Changing a nanobody against a molybdopterin synthase sulfur carrier subunit

The target, a molybdopterin synthase sulfur carrier subunit from Chloroflexota, possibly one domain of it: MHLPAFCTPFGIIGGHQPPSRRVVLNITLRLFAGYRERVGQSVLELTMPDGATVGSVAQMVFERYPGLIGTPNALVIAVNQEYQQHDYALSDGDEVALIPPVSGGRDD

The starting nanobody, 122 residues long: QVQLQESGGGLVQAGGSLRLSCAASGTTSIIAIMGWYRQAPGKEREFVATITSGGSANYADSVKGRFTISRDNAKNTVYLQMNSLKPEDTAVYYCAVFTIRPLGSSDANSYWGQGTQVTVSS

Predicted starting complex, target first:
């Protein structure tokens, strides 16, 4: 497939730079219910090393905010509104939602 | 602002060892993830190793078994012990830190050092 040089989708842009490999992922983290209340924010911003997974986000959050209910290894997590396993590899710009467990019997 | 100070780079013969250090200052308490990246001439910056505040480490395949990352949480300092060095390890080594912040915070959520040169001669 060939694209003409003058008909590229990028148009005329001064200072065009070729795509570079990302070493850092920018992740938006959404907190709901008890997590939002304990952290005091509904949205957090974080960076992760390239190669980070859903599970690594969960670990990072629990280390930063001790006392969240549940365990990071078992937490239900959505990426861009779809549930994912903890070994799911994240991409730059992903929106991650942590789903707190049902609170009965674990609330202190 | 977080400030990062790398040290320990230098010239070493193949098979030798070096230990890099990076101290983070100007921050509150424990930094969530600290790590090392490297950039050889004409190449993209690449991952070397990371370590969490809890001590969990990850390594690039190319350095597994030769490099060991560690940290001292009380000093917010990360170390990289580099053994069995090869000419292919020649690069500028950068310290990096990764944090979490509320939306709208003025703090950056990642910081990078200025780098320390490691040169491995044959």
């Amino acid at each position: 497939m060939h694209l003409p040089a003058f008909c590229t989708p990028f148009g005329i842009i001064g200072g065009h730079q070729p795509p570079s490999r990302r070493v850092v992922l920018n992740i938006t983290l959404r907190l709901f219910a008890g997590y939002r209340e304990r952290v005091g924010q509904s949205v957090l911003e974080l960076t992760m090393p390239d190669g980070a997974t859903v599970g690594s986000v969960a670990q990072m959050v629990f280390e930063r905010y001790p006392g969240l209910i549940g365990t990071p290894n078992a937490l239900v997590i959505a990426v861009n509104q779809e549930y994912q396993q903890h070994d799911y590899a994240l991409s730059d710009g992903d929106e991650v939602a942590l789903i707190p467990p049902v609170s009965g019997g674990r609330d202190d | 602002q977080v400030q990062l100070q790398e040290s320990g780079g230098g010239l070493v013969q193949a098979g030798g060892s070096l230990r890099l250090s990076c101290a983070a200052s100007g921050t509150t308490s424990i930094i969530a993830i600290m790590g090392w990246y490297r950039q050889a001439p004409g190449k993209e910056r690449e991952f070397v190793a990371t370590i969490t505040s809890g001590g969990s480490a990850n390594y690039a395949d190319s350095v597994k078994g030769r490099f060991t990352i560690s940290r001292d949480n009380a000093k917010n300092t990360v170390y990289l012990q580099m053994n069995s060095l090869k000419p292919e390890d020649t690069a500028v080594y950068y310290c990096a830190v990764f944090t979490i912040r509320p939306l709208g915070s003025s703090d950056a959520n990642s910081y990078w050092g200025q780098g320390t040169q490691v040169t491995v001669s044959s």

The site includes a target strand from V43 to P49, a helix bearing M60, V61, E63 and R64, and a patch at V23 and V24. The nanobody's CDR3 loop lies along the strand, while CDR1 and CDR2 meet the helix. Numbering is sequential along each chain, with no antibody scheme.

Every structure and effect described here comes from computer prediction, not from measurement. All changes are in the nanobody, and each variant is built from and compared with the reference, the best design so far.

1. What happens with S53->G in CDR2, plus I100->R, R101->T and L103->G in CDR3? Prediction: the variant ranks far lower, with no reliable pose. In the reference, S53 hydrogen-bonds to target E63, I100 nestles among target L44, L46, M60, V61 and R64, R101 pairs with target E45, and L103 rests on target V43 and E45. Burying a charge at 100 could be costly, but four simultaneous changes leave the cause open.

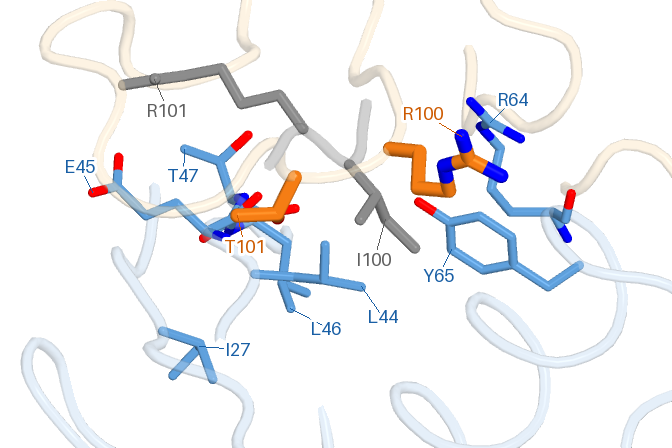
I100->R and R101->T near target L44, E45, L46 and R64, overlaid on the reference pose, with old side chains gray, new ones orange and target residues blue. The close-ups each come from a single predicted structure, whose polar contacts are dashed; the text follows the consensus of the predictions, so the two can differ.

2. What does R101->G do alone? Prediction: computed binding goes down sharply. R101 holds target E45 through both a salt bridge and a backbone hydrogen bond. Glycine cannot make the first and may loosen the backbone that makes the second; the model finds no convincing placement.

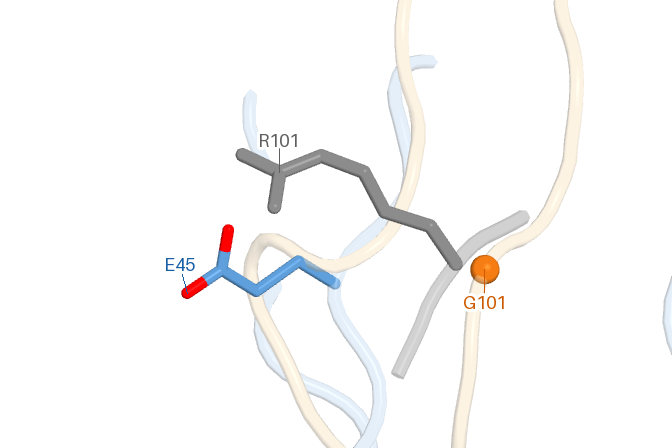
R101->G beside target E45, overlaid on the reference pose.

3. How does S53->R fare in CDR2? Prediction: it scores below the reference. Serine hydrogen-bonds to target E63. Arginine could in principle pair with that acid, but the pose is too uncertain to show any such contact.

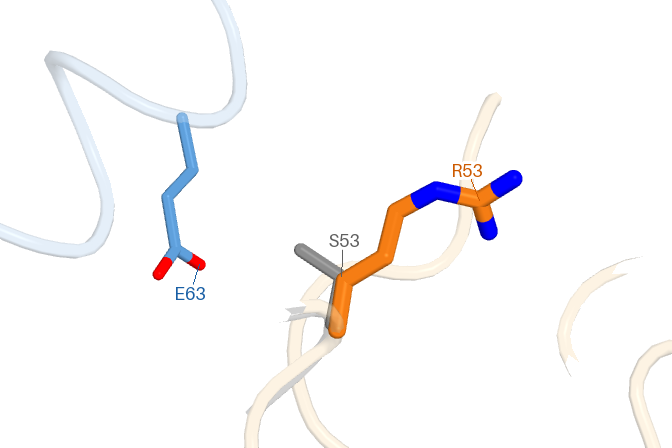
S53->R beside target E63, overlaid on the reference pose.

4. What follows from P102->G in CDR3? Prediction: the variant binds much more weakly in the model, with no dependable pose. P102 leans on target Q41, and its ring restricts the backbone. Glycine gives up that packing and probably lets the loop wander.

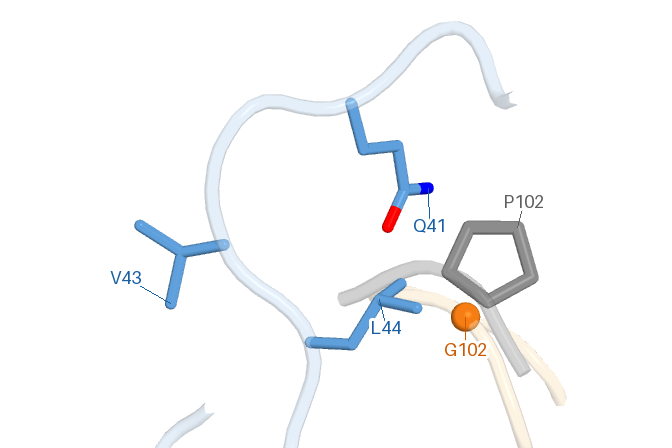
P102->G near target Q41, V43 and L44.

5. What about T99->S, also in CDR3? Prediction: it ranks worse, and its placement is uncertain. T99 only grazes target E45, L46, T47 and M60, so contacts explain little. Threonine's branched side chain favors an extended backbone, which serine may support less well.

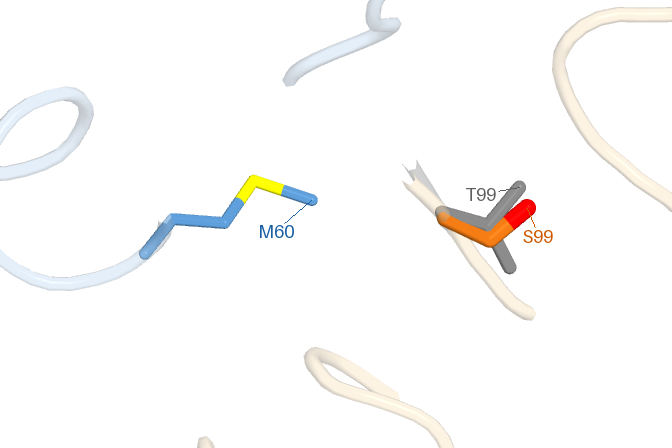
T99->S near target M60, overlaid on the reference pose.

6. How do S53->K, I100->M, N109->Q and S110->R work together? Prediction: computed binding goes down, and no clear pose emerges. Besides the contacts of S53 and I100, this disturbs the end of CDR3, where N109 touches target L46 and hydrogen-bonds to T47, and S110 also rests on T47. All four replacements are longer, but none can be singled out.

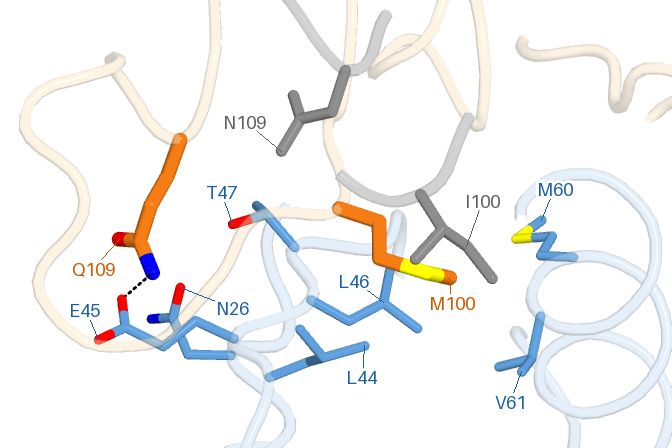
I100->M and N109->Q near target L44, L46, T47 and M60.

7. What is the effect of T99->I? Prediction: the variant scores far below the reference and cannot be placed with confidence. Isoleucine keeps threonine's branching, so branching alone is not enough. Its extra bulk or missing hydroxyl may be unwelcome so close to the target strand.

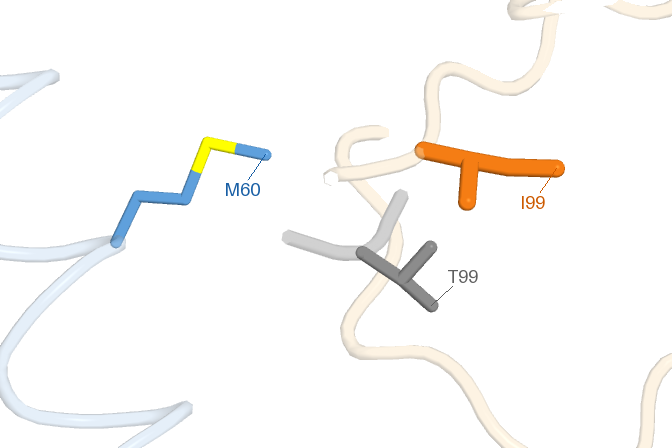
T99->I near target M60.

8. What happens when S53->R comes with Y111->V in CDR3? Prediction: the variant ranks higher and becomes the reference. R53 merely brushes target E63, where serine made a hydrogen bond, and neither residue at 111 touches the target consistently. Since S53->R alone ranked worse, Y111->V makes the difference in this pairing, perhaps through loop shape. The contacts do not explain it.

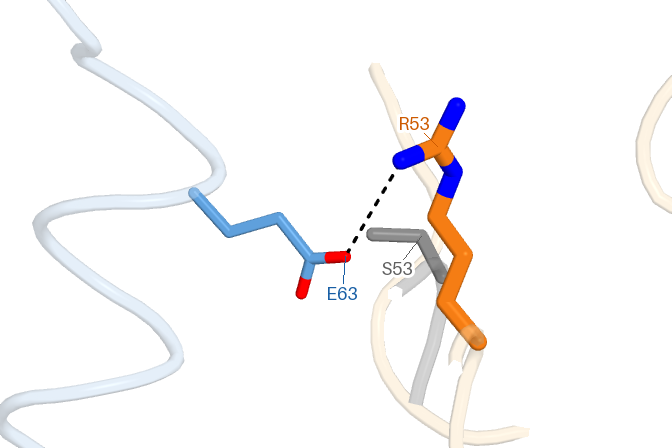
S53->R beside target E63.

9. How does CDR3 respond to T99->I, I100->L, R101->D and L103->I? Prediction: the variant ranks far worse, without a trustworthy pose. R101 now holds target E45 through its backbone, and aspartate would put a negative charge beside that acid. Yet T99->I was already damaging alone, and the packing at 100 and 103 is altered too, so the cause is unresolved.

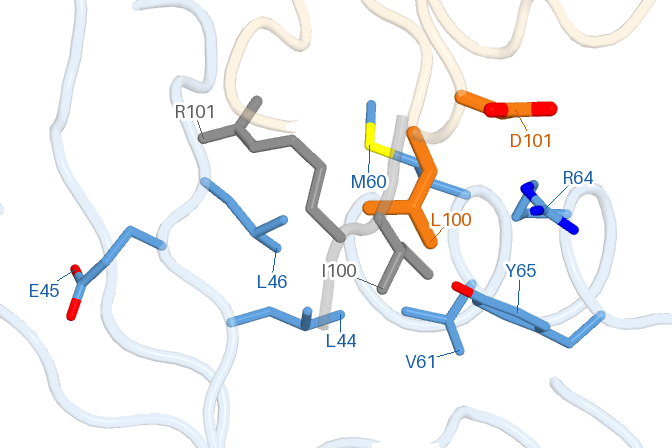
I100->L and R101->D near target L44, E45, L46 and R64.

10. What does R101->Y do? Prediction: computed binding goes down steeply, and the pose becomes unreliable. Tyrosine could in principle keep the backbone bond to target E45. The result suggests that arginine's charge or flexible reach still matters, although the reference no longer shows its salt bridge.

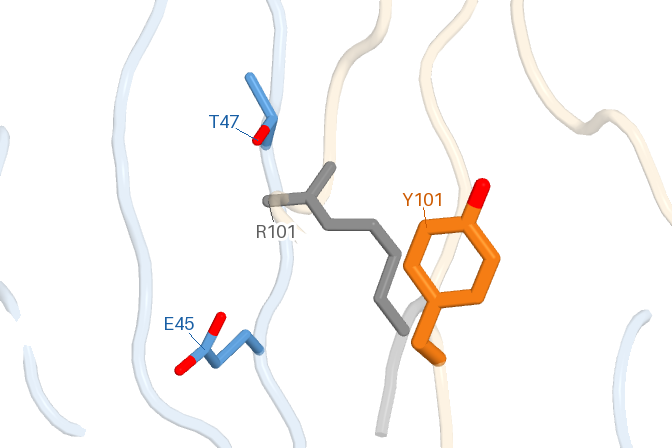
R101->Y near target E45 and T47, overlaid on the reference pose.

11. What comes of S29->V in CDR1 with F98->I, I100->V and G104->A in CDR3? Prediction: the variant ranks much lower and has no settled pose. S29 skims target R64, and G104 makes no lasting contact. F98 covers target V24, T47, M48 and P49, so shrinking both it and I100 plausibly leaves hydrophobic surface unfilled, though neither change is isolated.

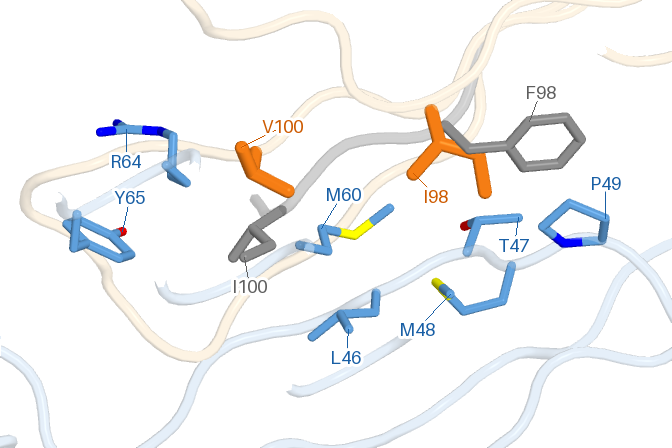
F98->I and I100->V near target L46, M48, P49 and M60, overlaid on the reference pose.

12. How does I100->L fare by itself? Prediction: it scores far below the reference, with no credible placement. Leucine matches isoleucine in size and oiliness but branches one carbon farther out. The pocket formed by target L44, L46, M60, V61 and R64 therefore seems to select for shape.

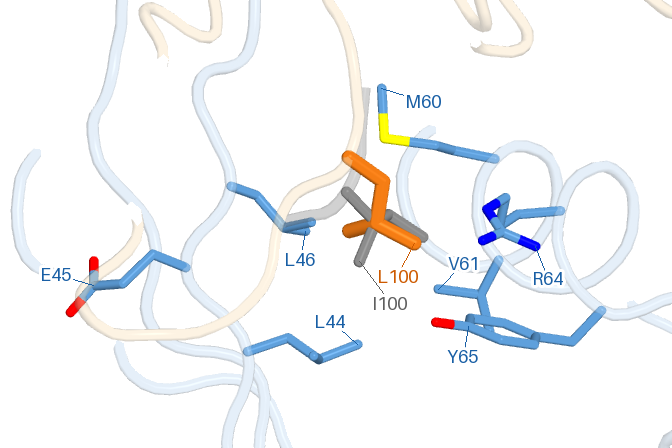
I100->L among target L44, L46, M60, V61 and R64.

13. What about T99->I with R101->N? Prediction: the variant binds far more weakly in the model, and its position is uncertain. Asparagine removes the positive charge beside target E45. Because T99->I caused a large drop alone earlier, this says little about asparagine itself.

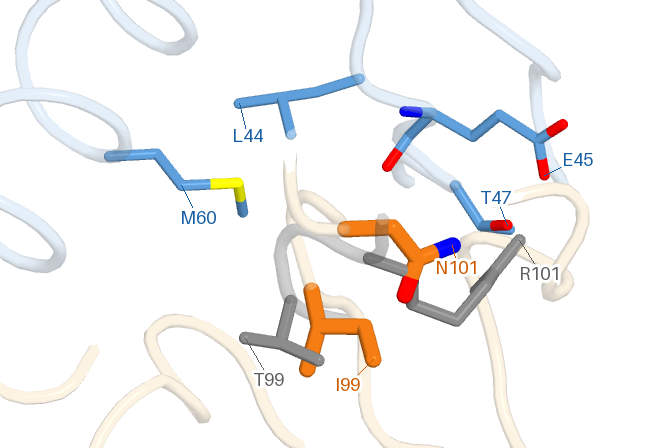
T99->I and R101->N near target E45, T47 and M60, overlaid on the reference pose.

14. What follows from I30->A in CDR1, T50->S in CDR2, and L103->R and V111->I in CDR3? Prediction: computed binding goes up, and this becomes the reference. R103 keeps leucine's packing on target V43 and E45, bonds backbone to backbone with V43, and adds a salt bridge to E45, despite the like charge of nearby target R30. Position 30 stops grazing target E63, position 50 leaves target P49, nanobody I33 leaves target M60, and 111 still has no steady contact. The salt bridge is a plausible source of the gain, but is not tested separately.

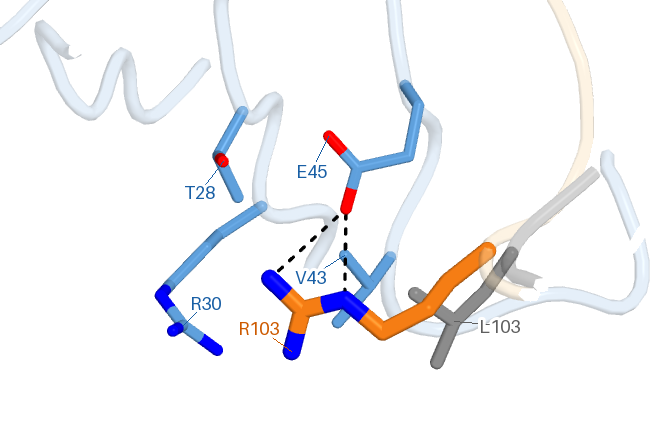
L103->R near target R30, V43 and E45.

15. What does T52->S do in CDR2? Prediction: the variant scores above the reference and replaces it. T52 barely reaches target E63, whereas S52 hydrogen-bonds to it, and nanobody I33 regains target M60. Dropping a methyl group may let these loops settle more comfortably against the helix.

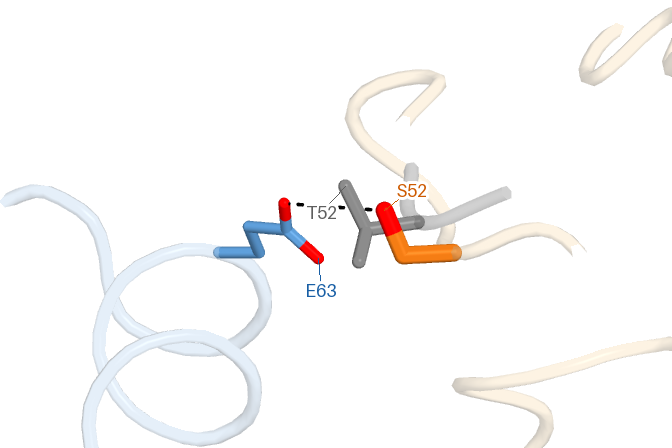
T52->S beside target E63.

16. How does T99->G fare? Prediction: it ranks lower. Glycine keeps the backbone hydrogen bonds that T99 now makes with target T47, and nanobody Y37 gains one to the backbone of target D50. However, S52 and G54 lose their bonds to target E63, and P102 leaves target Q41. Threonine may thus help position the wider interface, a role that serine and isoleucine also seem to fill less well.

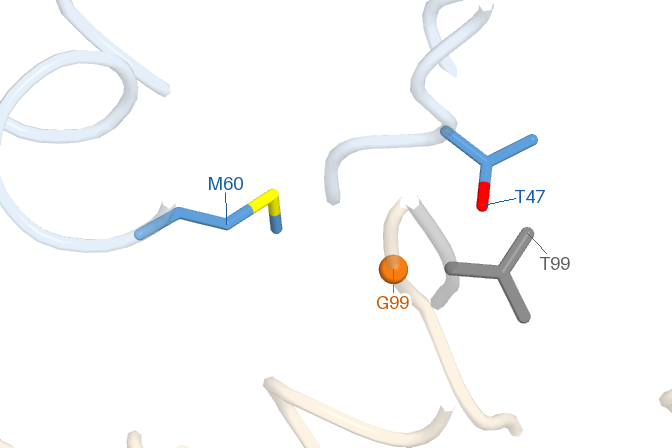
T99->G near target T47 and M60.

17. What happens with R53->W and G54->E in CDR2? Prediction: computed binding goes down. Tryptophan removes a like-charge pairing with target R64 but hardly touches E63. Glutamate trades G54's backbone hydrogen bond to E63 for packing that puts two acids together, and nanobody I33 loses target P49. Repulsion is a reasonable suspect, though the two changes are not separated.

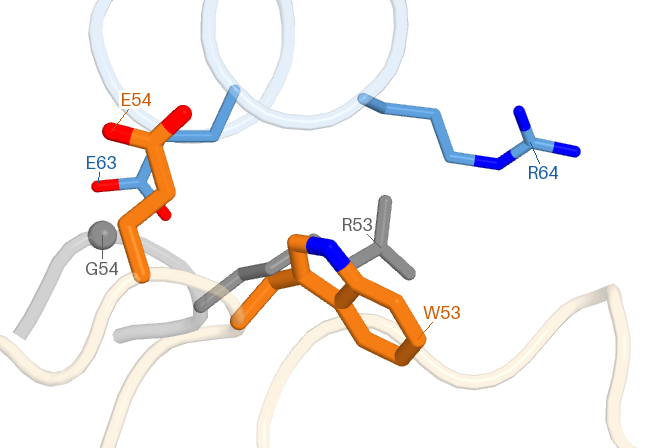
R53->W and G54->E near target E63 and R64.

18. What is the effect of S52->T with I100->L? Prediction: the variant ranks far worse. T52 keeps the hydrogen bond to target E63, so that bond is not unique to serine. L100 still meets target L44, L46 and R64 but exchanges V61 for Y65, suggesting a different seat in the pocket. Both replacements have ranked lower in single comparisons, so both may contribute.

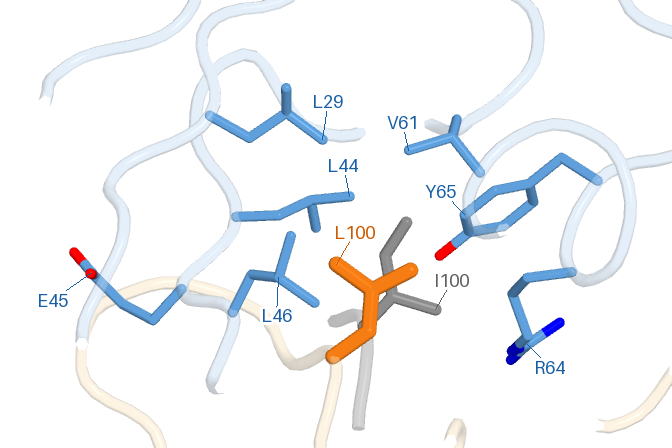
I100->L among target L44, L46, V61, R64 and Y65.

19. How do S29->T, G54->Y, F98->L and R101->H work together? Prediction: the variant scores far below the reference, with no reliable pose. Beyond S29's faint touch on target R64, the changes affect G54's bond to E63, F98's broad hydrophobic contact and R101's position against E45. Any of these could account for the drop.

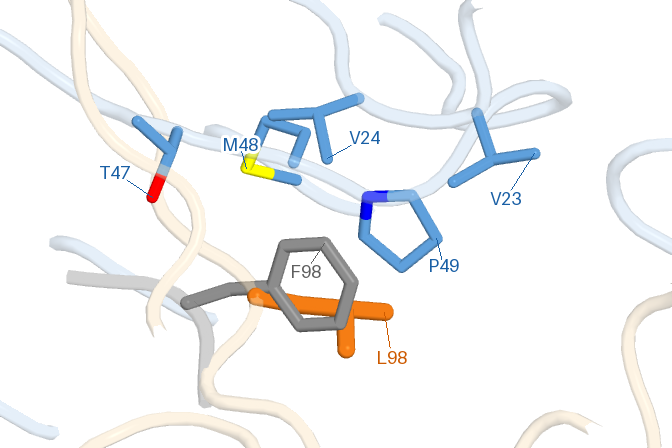
F98->L near target V24, T47, M48 and P49, overlaid on the reference pose.

The best design is variant 15, which carries I30->A, T50->S, T52->S, S53->R, L103->R and Y111->I. It ranks far higher than the start, and its predicted interface is confident.

Its sequence: QVQLQESGGGLVQAGGSLRLSCAASGTTSAIAIMGWYRQAPGKEREFVASISRGGSANYADSVKGRFTISRDNAKNTVYLQMNSLKPEDTAVYYCAVFTIRPRGSSDANSIWGQGTQVTVSS

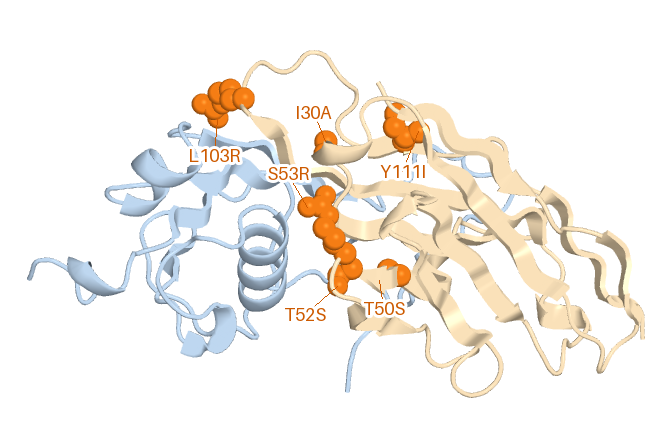
The whole final complex, with the target pale blue, the nanobody pale orange and side chains that differ from the start as orange spheres.

The predictions favor a CDR3 that pairs with the target strand, using backbone bonds from nanobody 99, 101 and 103 to target T47, E45 and V43. Along it they prefer threonine at 99, isoleucine in the hydrophobic pocket at 100, arginine at 101 and proline at 102. Arginine at 103 suits target E45, though that evidence comes from a combined change.

Around this core, the favored design keeps aromatic F98, Y37 and W112 over the patch formed by target V23, V24, M48 and P49, with A32 and I33 on target M60. F98 changes only in combinations, and the other four are untested. At the helix, a small hydroxyl side chain at 52 and the backbone of G54 hydrogen-bond to target E63.

The predictions argue against glycine at 99, 101 or 102, against even conservative swaps such as T99->S and I100->L, and, more tentatively, against acids beside target E45 or E63.